Mutating a nanobody against UPF0235 protein ENN18_04620

The target is the bacterial UPF0235 protein ENN18_04620, or possibly one domain of it.

Target sequence: MFLQPSTDGVLLRVYVQPKASREGIAGYHGDALKIRLKAPPVEGEANAACIRFLASLFGLPQTNLSIKTGHKSRLKLIEMEGVSIEEIRKVIVAQPALSS

Starting nanobody, numbered sequentially along the chain and not by an antibody scheme: QVQLQESGGGSVQAGGSLKLSCAASGRTDDILLMGWFRQAPGQDREFVATITVYLAARYADSVKGRFTISRDNAKNTGYLQMNSLKPEDTAVYYCAATSGPFSYRSEDYDYWGQGTQVTVSS

All structures and outcomes here are predictions from a structure model, and none has been tested by experiment.

The first candidate makes two mutations in the binder's CDR2 loop, T52N/L55F, and the result is a large predicted loss. In the starting design, T52 rests against target S56 and hydrogen-bonds to its backbone, while binder L55 has no consistent partner. With both changed, the model cannot place the nanobody reliably, so there are no new contacts to read. The starting design remains the template, the best design so far, on which each candidate is built.

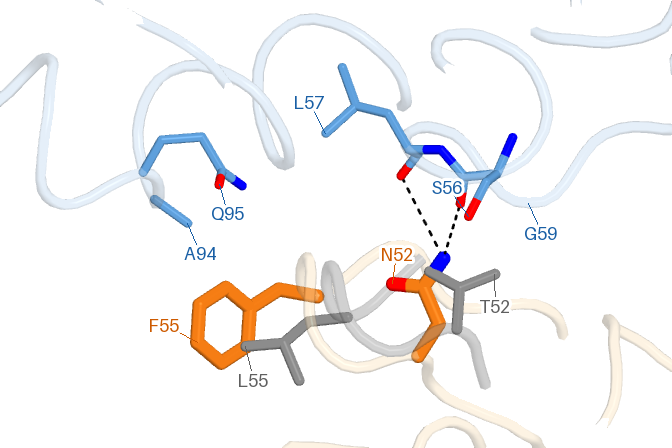
T52N/L55F near target S56, L57 and A94, with old side chains in gray, new ones in orange and target residues in blue. In every panel, a dashed line is a polar contact in that particular model; a bond that most other predictions lack is treated as absent in the text.

T52N on its own is also much less likely to bind, by the model. Again no dependable complex emerges, so this mutation needs no help from L55F to do harm. Asparagine can hydrogen-bond, but it reaches farther than threonine and lacks its methyl group, and in this template it may be unable to reproduce the close fit against target S56.

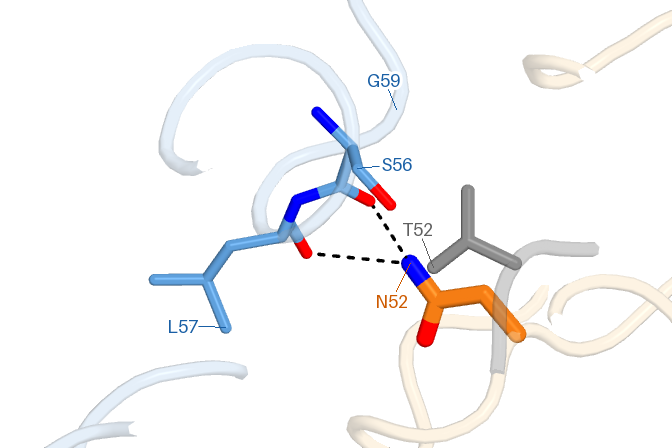
T52N beside target S56, L57 and G59.

For Y54F/A56T, the predicted effect is strongly negative. Binder Y54 lies against target F53, S56 and L57 and makes a backbone hydrogen bond with Q95, while binder A56 meets target F58. The candidate has no well-defined binding position. Losing the tyrosine hydroxyl could matter, as could crowding F58 with a branched side chain, but the pair does not separate these possibilities.

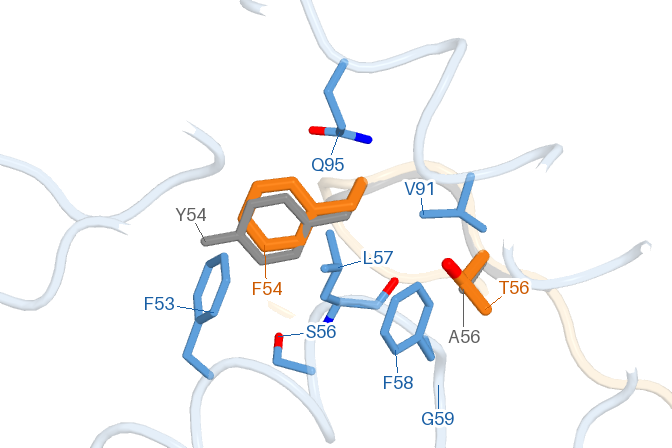
Y54F/A56T laid onto the template's pose, among target F53, S56, L57, F58 and Q95.

The next candidate, L32Y/T52N/V53R, is predicted to bind more tightly and becomes the template. In CDR1, L32 had no regular contact, whereas Y32 leans on target S56 and hydrogen-bonds to its backbone. Binder N52 now bonds to the backbone of both target S56 and L57. R53, like the valine before it, finds no lasting partner. Some contacts are given up: binder Y54 leaves target F53, binder R58 loses its salt bridge with target E87, and binder F102 leaves target L60.

The same asparagine that was harmful alone is thus part of a gain. Target S56 and L57 lie near the end of a helix, where backbone groups are often free to accept hydrogen bonds, and the tyrosine may hold the binder where N52 can reach them. That is an inference, since three mutations arrive together.

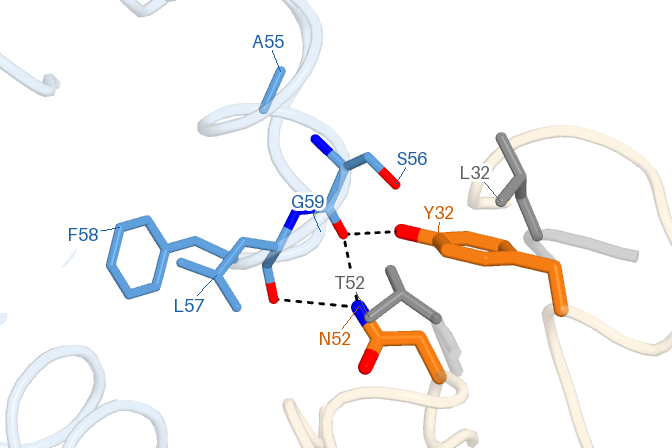
T52N and L32Y along the target stretch from A55 to G59.

Adding L55F to this template brings a predicted gain, and the mutation is carried forward. Binder L55 by now touches target A94, and F55 keeps the same partner. The contacts alone do not explain the gain, but a broad, flat ring plausibly covers the small nonpolar alanine better than leucine does.

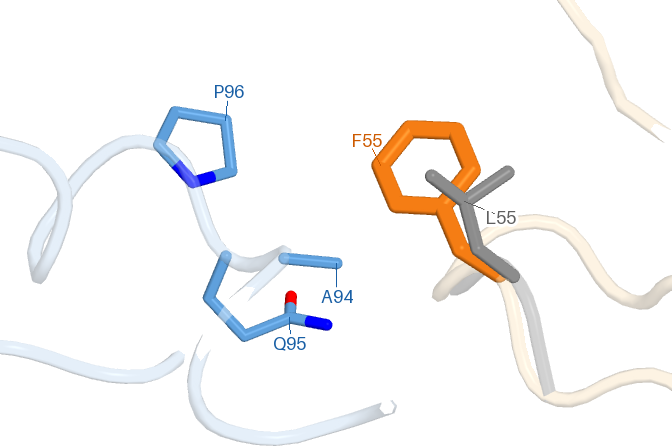
L55F next to target A94, Q95 and P96.

With F55L/F102Y, the nanobody is predicted to bind more weakly. The restored leucine only grazes target V91 and A94, where the phenylalanine sat against A94. In CDR3, residue 102 just brushes target G59 with either ring. Undoing the previous gain is the simplest explanation, although the separate effect of F102Y is unknown.

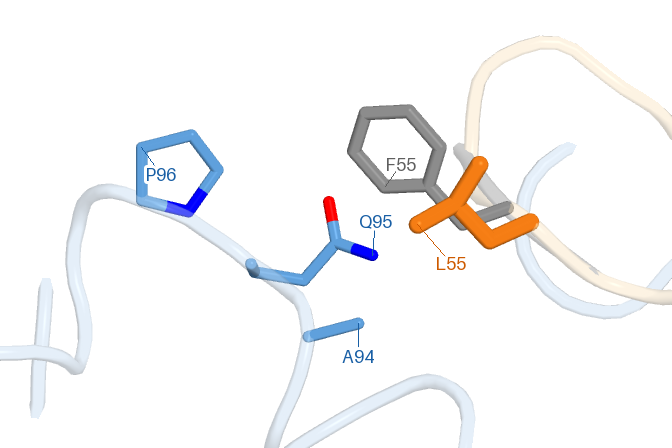
F55L facing target A94, Q95 and P96.

Y54L/A56V produces a large predicted loss. In the template, Y54 lies across target S56, L57 and Q95 and retains its backbone hydrogen bond with Q95, while binder A56 sits against target F58. The model finds no convincing arrangement for the candidate. Both replacements are hydrophobic, which suggests that nonpolar character is not enough here and that shape matters at one or both positions.

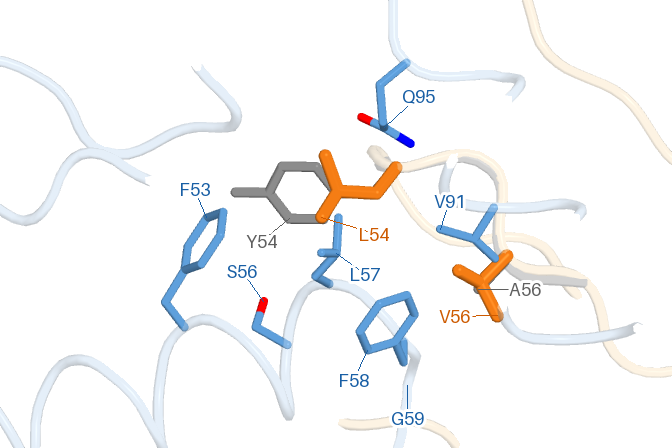
Y54L/A56V placed on the template's pose, with target S56, L57, F58 and Q95.

The model rates Y32W/Y54W/F55L as far less likely to bind. No reliable interface replaces the contacts of binder Y32 with target S56, Y54 with target S56, L57 and Q95, and F55 with target A94. Tryptophan keeps positions 32 and 54 aromatic but may be too bulky for them, and F55L removes a known predicted gain. The share of each mutation is unclear.

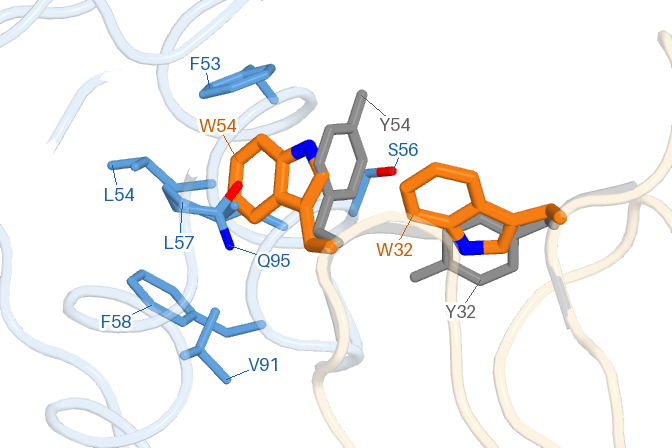
Y54W and Y32W overlaid on the template's pose, near target F53, S56, L57 and Q95.

Y54G/A56S is predicted to bind much more weakly, and its position on the target is unresolved. Glycine removes the whole side chain at binder position 54 and makes the loop more flexible, while serine puts a hydroxyl where alanine met the ring of target F58. Either could plausibly loosen the hold of CDR2.

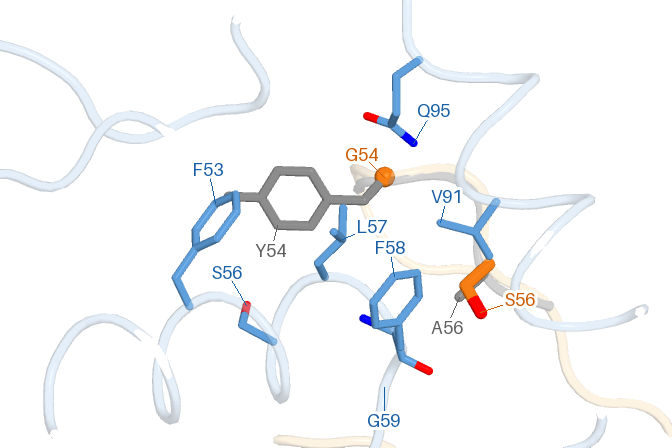
Y54G/A56S laid onto the template's pose, beside target L57, F58, V91 and Q95.

Another pairing at these positions, Y54L/A56P, has a strongly negative predicted effect. The model offers no trustworthy pose to inspect. Leucine lacks the ring that spanned target S56, L57 and Q95, and proline restricts the backbone and removes its amide hydrogen, which may reshape the loop beside target F58. The template keeps Y54 and A56.

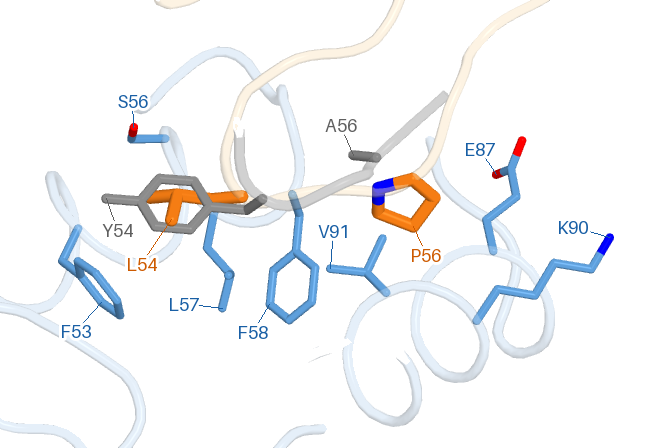
Y54L/A56P superimposed on the template's pose, with target L57, F58, E87 and V91.

Y32W/F102A gives a large predicted loss, with no settled binding mode. Binder Y32 supplied both a hydrogen bond and close contact at target S56, whereas binder F102 only skimmed target G59. That makes position 32 the likelier cause, though this pair alone cannot establish it.

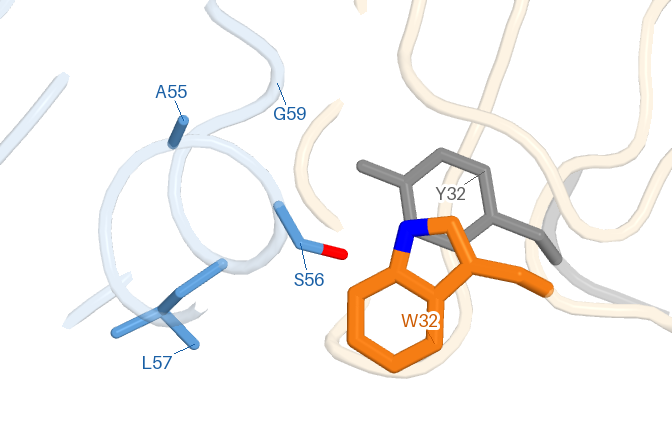
Y32W near target A55, S56, L57 and G59.

The single mutation Y32D makes binding much less likely, by the model. Aspartate keeps only a glancing contact with target S56, and the hydrogen bond to its backbone is gone. The side chain is much shorter than tyrosine and, when charged, has no hydrogen to donate, so it is probably a poor partner for the carbonyl oxygens at a helix end.

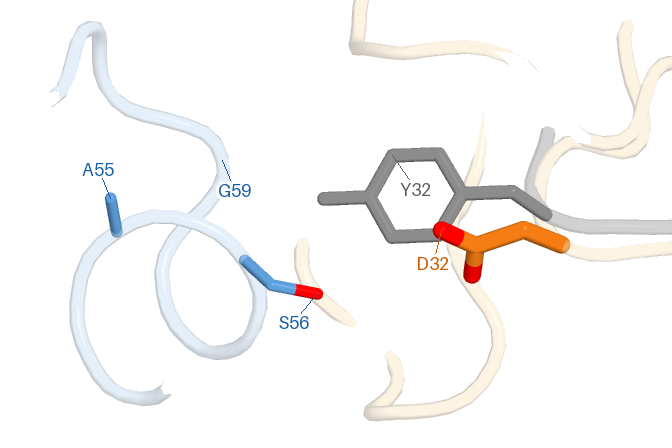
Y32D beside target A55, S56 and G59.

For Y32M, the prediction is much weaker binding, and the nanobody is no longer placed with any certainty. Methionine is long and nonpolar, but it has neither a ring nor a hydroxyl. Hydrophobic bulk alone apparently cannot replace what tyrosine does at target S56.

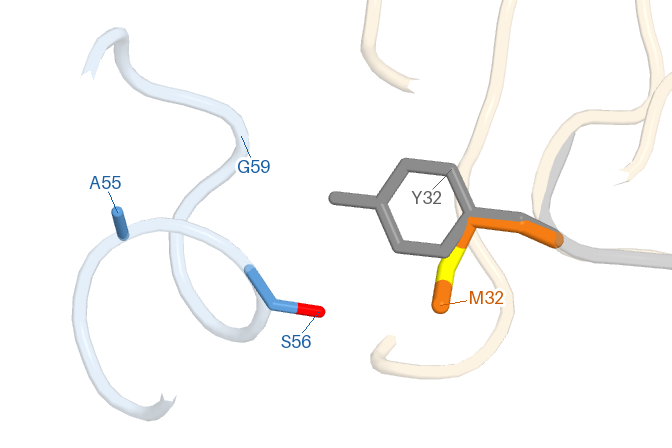
Y32M with target A55, S56 and G59.

Tested alone, Y32W is a large predicted loss. No clear complex forms, so this mutation would have been enough to undermine both earlier candidates that carry it, and they say little about their other mutations. Tryptophan has a ring system and a hydrogen-bond donor, but its size and donor position presumably do not suit target S56.

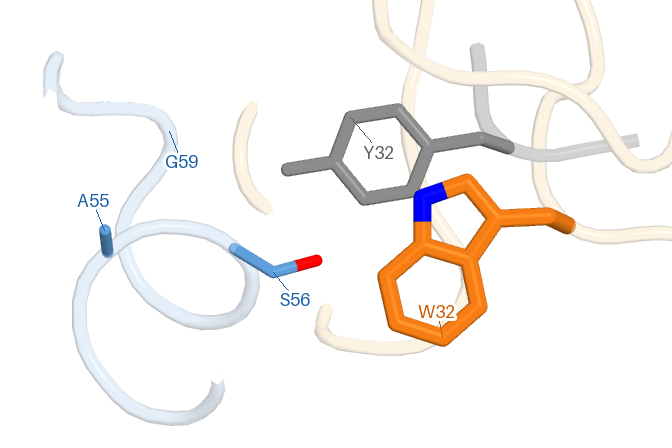
Y32W next to target A55, S56 and G59.

The predicted effect of Y32T is strongly negative, and the model leaves the binding position undetermined. Threonine retains a hydroxyl but holds it close to the binder's own backbone. Tyrosine carries its hydroxyl at the far end of a rigid ring, and that reach may be what target S56 requires.

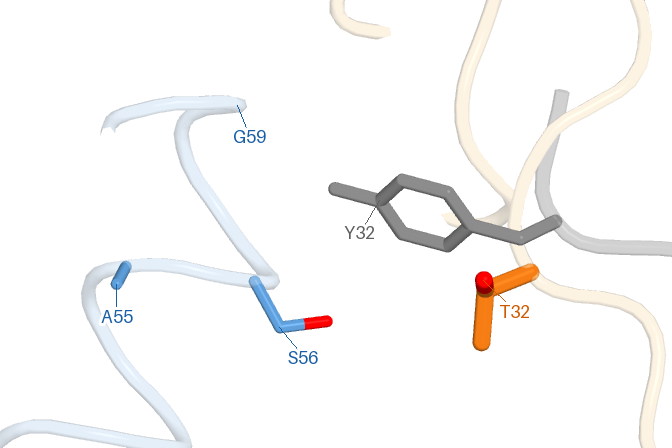
Y32T alongside target A55, S56 and G59.

Y32N/N52T/F55L is predicted to bind more weakly than the template. Binder N32 hydrogen-bonds to target S56 without the tyrosine's packing. T52 again rests on S56 and bonds to its backbone, but lacks the bond to target L57, and binder L55 loses regular contact. Elsewhere, binder R58 regains its salt bridge with target E87 and binder F102 returns to target L60 and P61, while binder Y54 loses its backbone hydrogen bond with target Q95. Much of this resembles the starting interface, and the recovered contacts evidently do not make up for those lost.

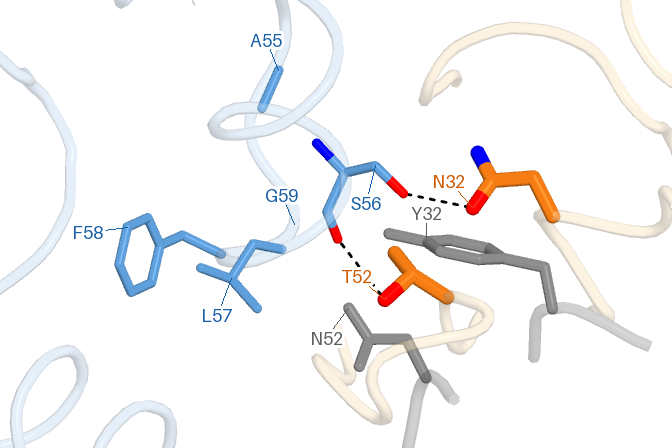
N52T and Y32N along target residues A55 to G59.

Y32N by itself is far less likely to bind, according to the model. With N52 and F55 still in the binder, N32 makes no persistent contact with the target. The loss is larger than in the previous candidate, which suggests that positions 32 and 52 are coupled: T52 can manage without the tyrosine, while N52 seems to depend on it. This fits the early result for T52N, although position 55 also differs between the two N32 candidates.

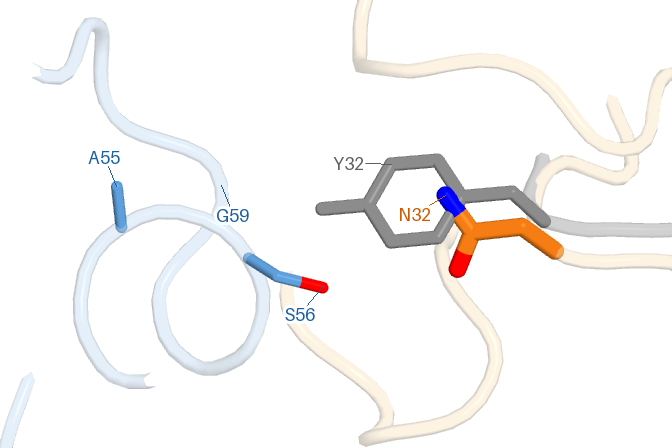
Y32N near target A55, S56 and G59.

N52L/A56M leads to a large predicted loss, with no credible docking arrangement. A leucine side chain cannot make the hydrogen bonds that binder N52 offers to target S56 and L57, and methionine may be too long for the space that alanine fills beside target F58. Either mutation could be responsible.

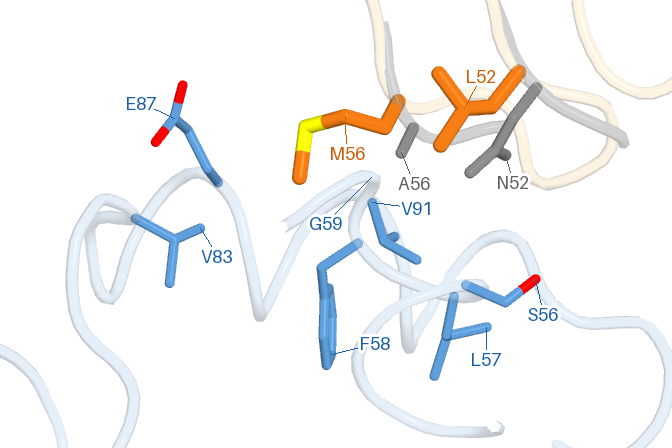
A56M and N52L among target S56, L57, F58, V83 and E87.

F55W/F102Y is predicted to bind more tightly, and both mutations are kept. Binder W55 retains the contact with target A94 and extends to P96, whose ring is a good nonpolar partner for an aromatic face. Binder Y102 now sits against target G59, which F102 only brushed. F102Y earlier accompanied a loss when paired with F55L, so the larger ring at 55 is a plausible source of the gain, but neither mutation is tested alone.

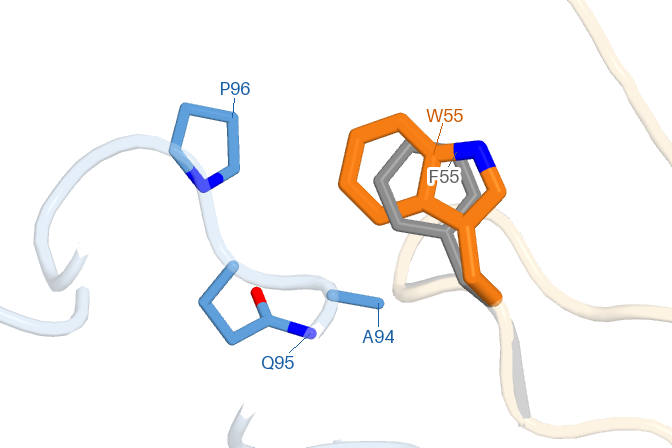
F55W beside target A94, Q95 and P96.

This candidate is the best design overall. It carries L32Y/T52N/V53R/L55W/F102Y, the model is confident about its interface, and it is predicted to be far more likely to bind than the starting nanobody.

Final sequence: QVQLQESGGGSVQAGGSLKLSCAASGRTDDIYLMGWFRQAPGQDREFVATINRYWAARYADSVKGRFTISRDNAKNTGYLQMNSLKPEDTAVYYCAATSGPYSYRSEDYDYWGQGTQVTVSS

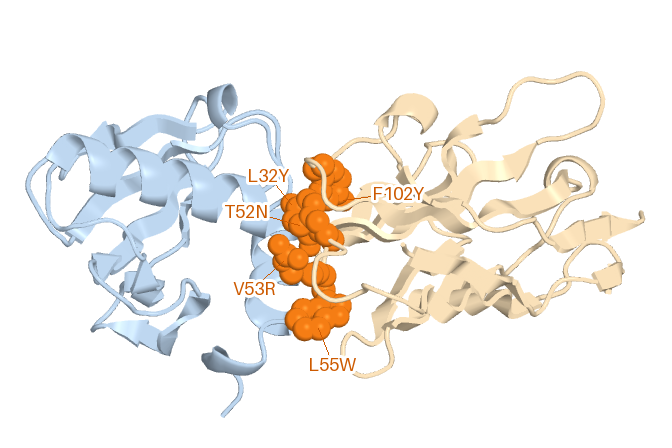
The whole final complex, with the target in pale blue, the binder in pale orange and the side chains that differ from the start as orange spheres.

The predictions favor a binder that hydrogen-bonds to the target's backbone from S56 to G59, where a helix gives way to a loop. Binder Y32 bonds to target S56, binder N52 to target S56 and L57, and binder R58 to target F58 and G59. Position 32 calls for tyrosine, probably for its combination of ring, reach and hydroxyl, and asparagine at 52 is favored only in designs that have it. Binder R58 is never varied and R53 is never isolated, so their individual value is unknown.

Around these bonds, the predictions favor well-fitted aromatic and nonpolar contacts: tyrosine at binder position 54 against target S56 and L57, a large aromatic at 55 over target A94 and P96, and a small alanine at 56 against target F58. The evidence for Y54 and A56 comes only from combined mutations, and tyrosine at 102 fits beside target G59 without a proven benefit of its own. The changes to avoid in the binder are replacing Y32, even with another aromatic, introducing N52 without it, returning position 55 to leucine, and altering Y54 and A56 together. The salt bridge to target E87 appears dispensable, since the best predicted design does without it.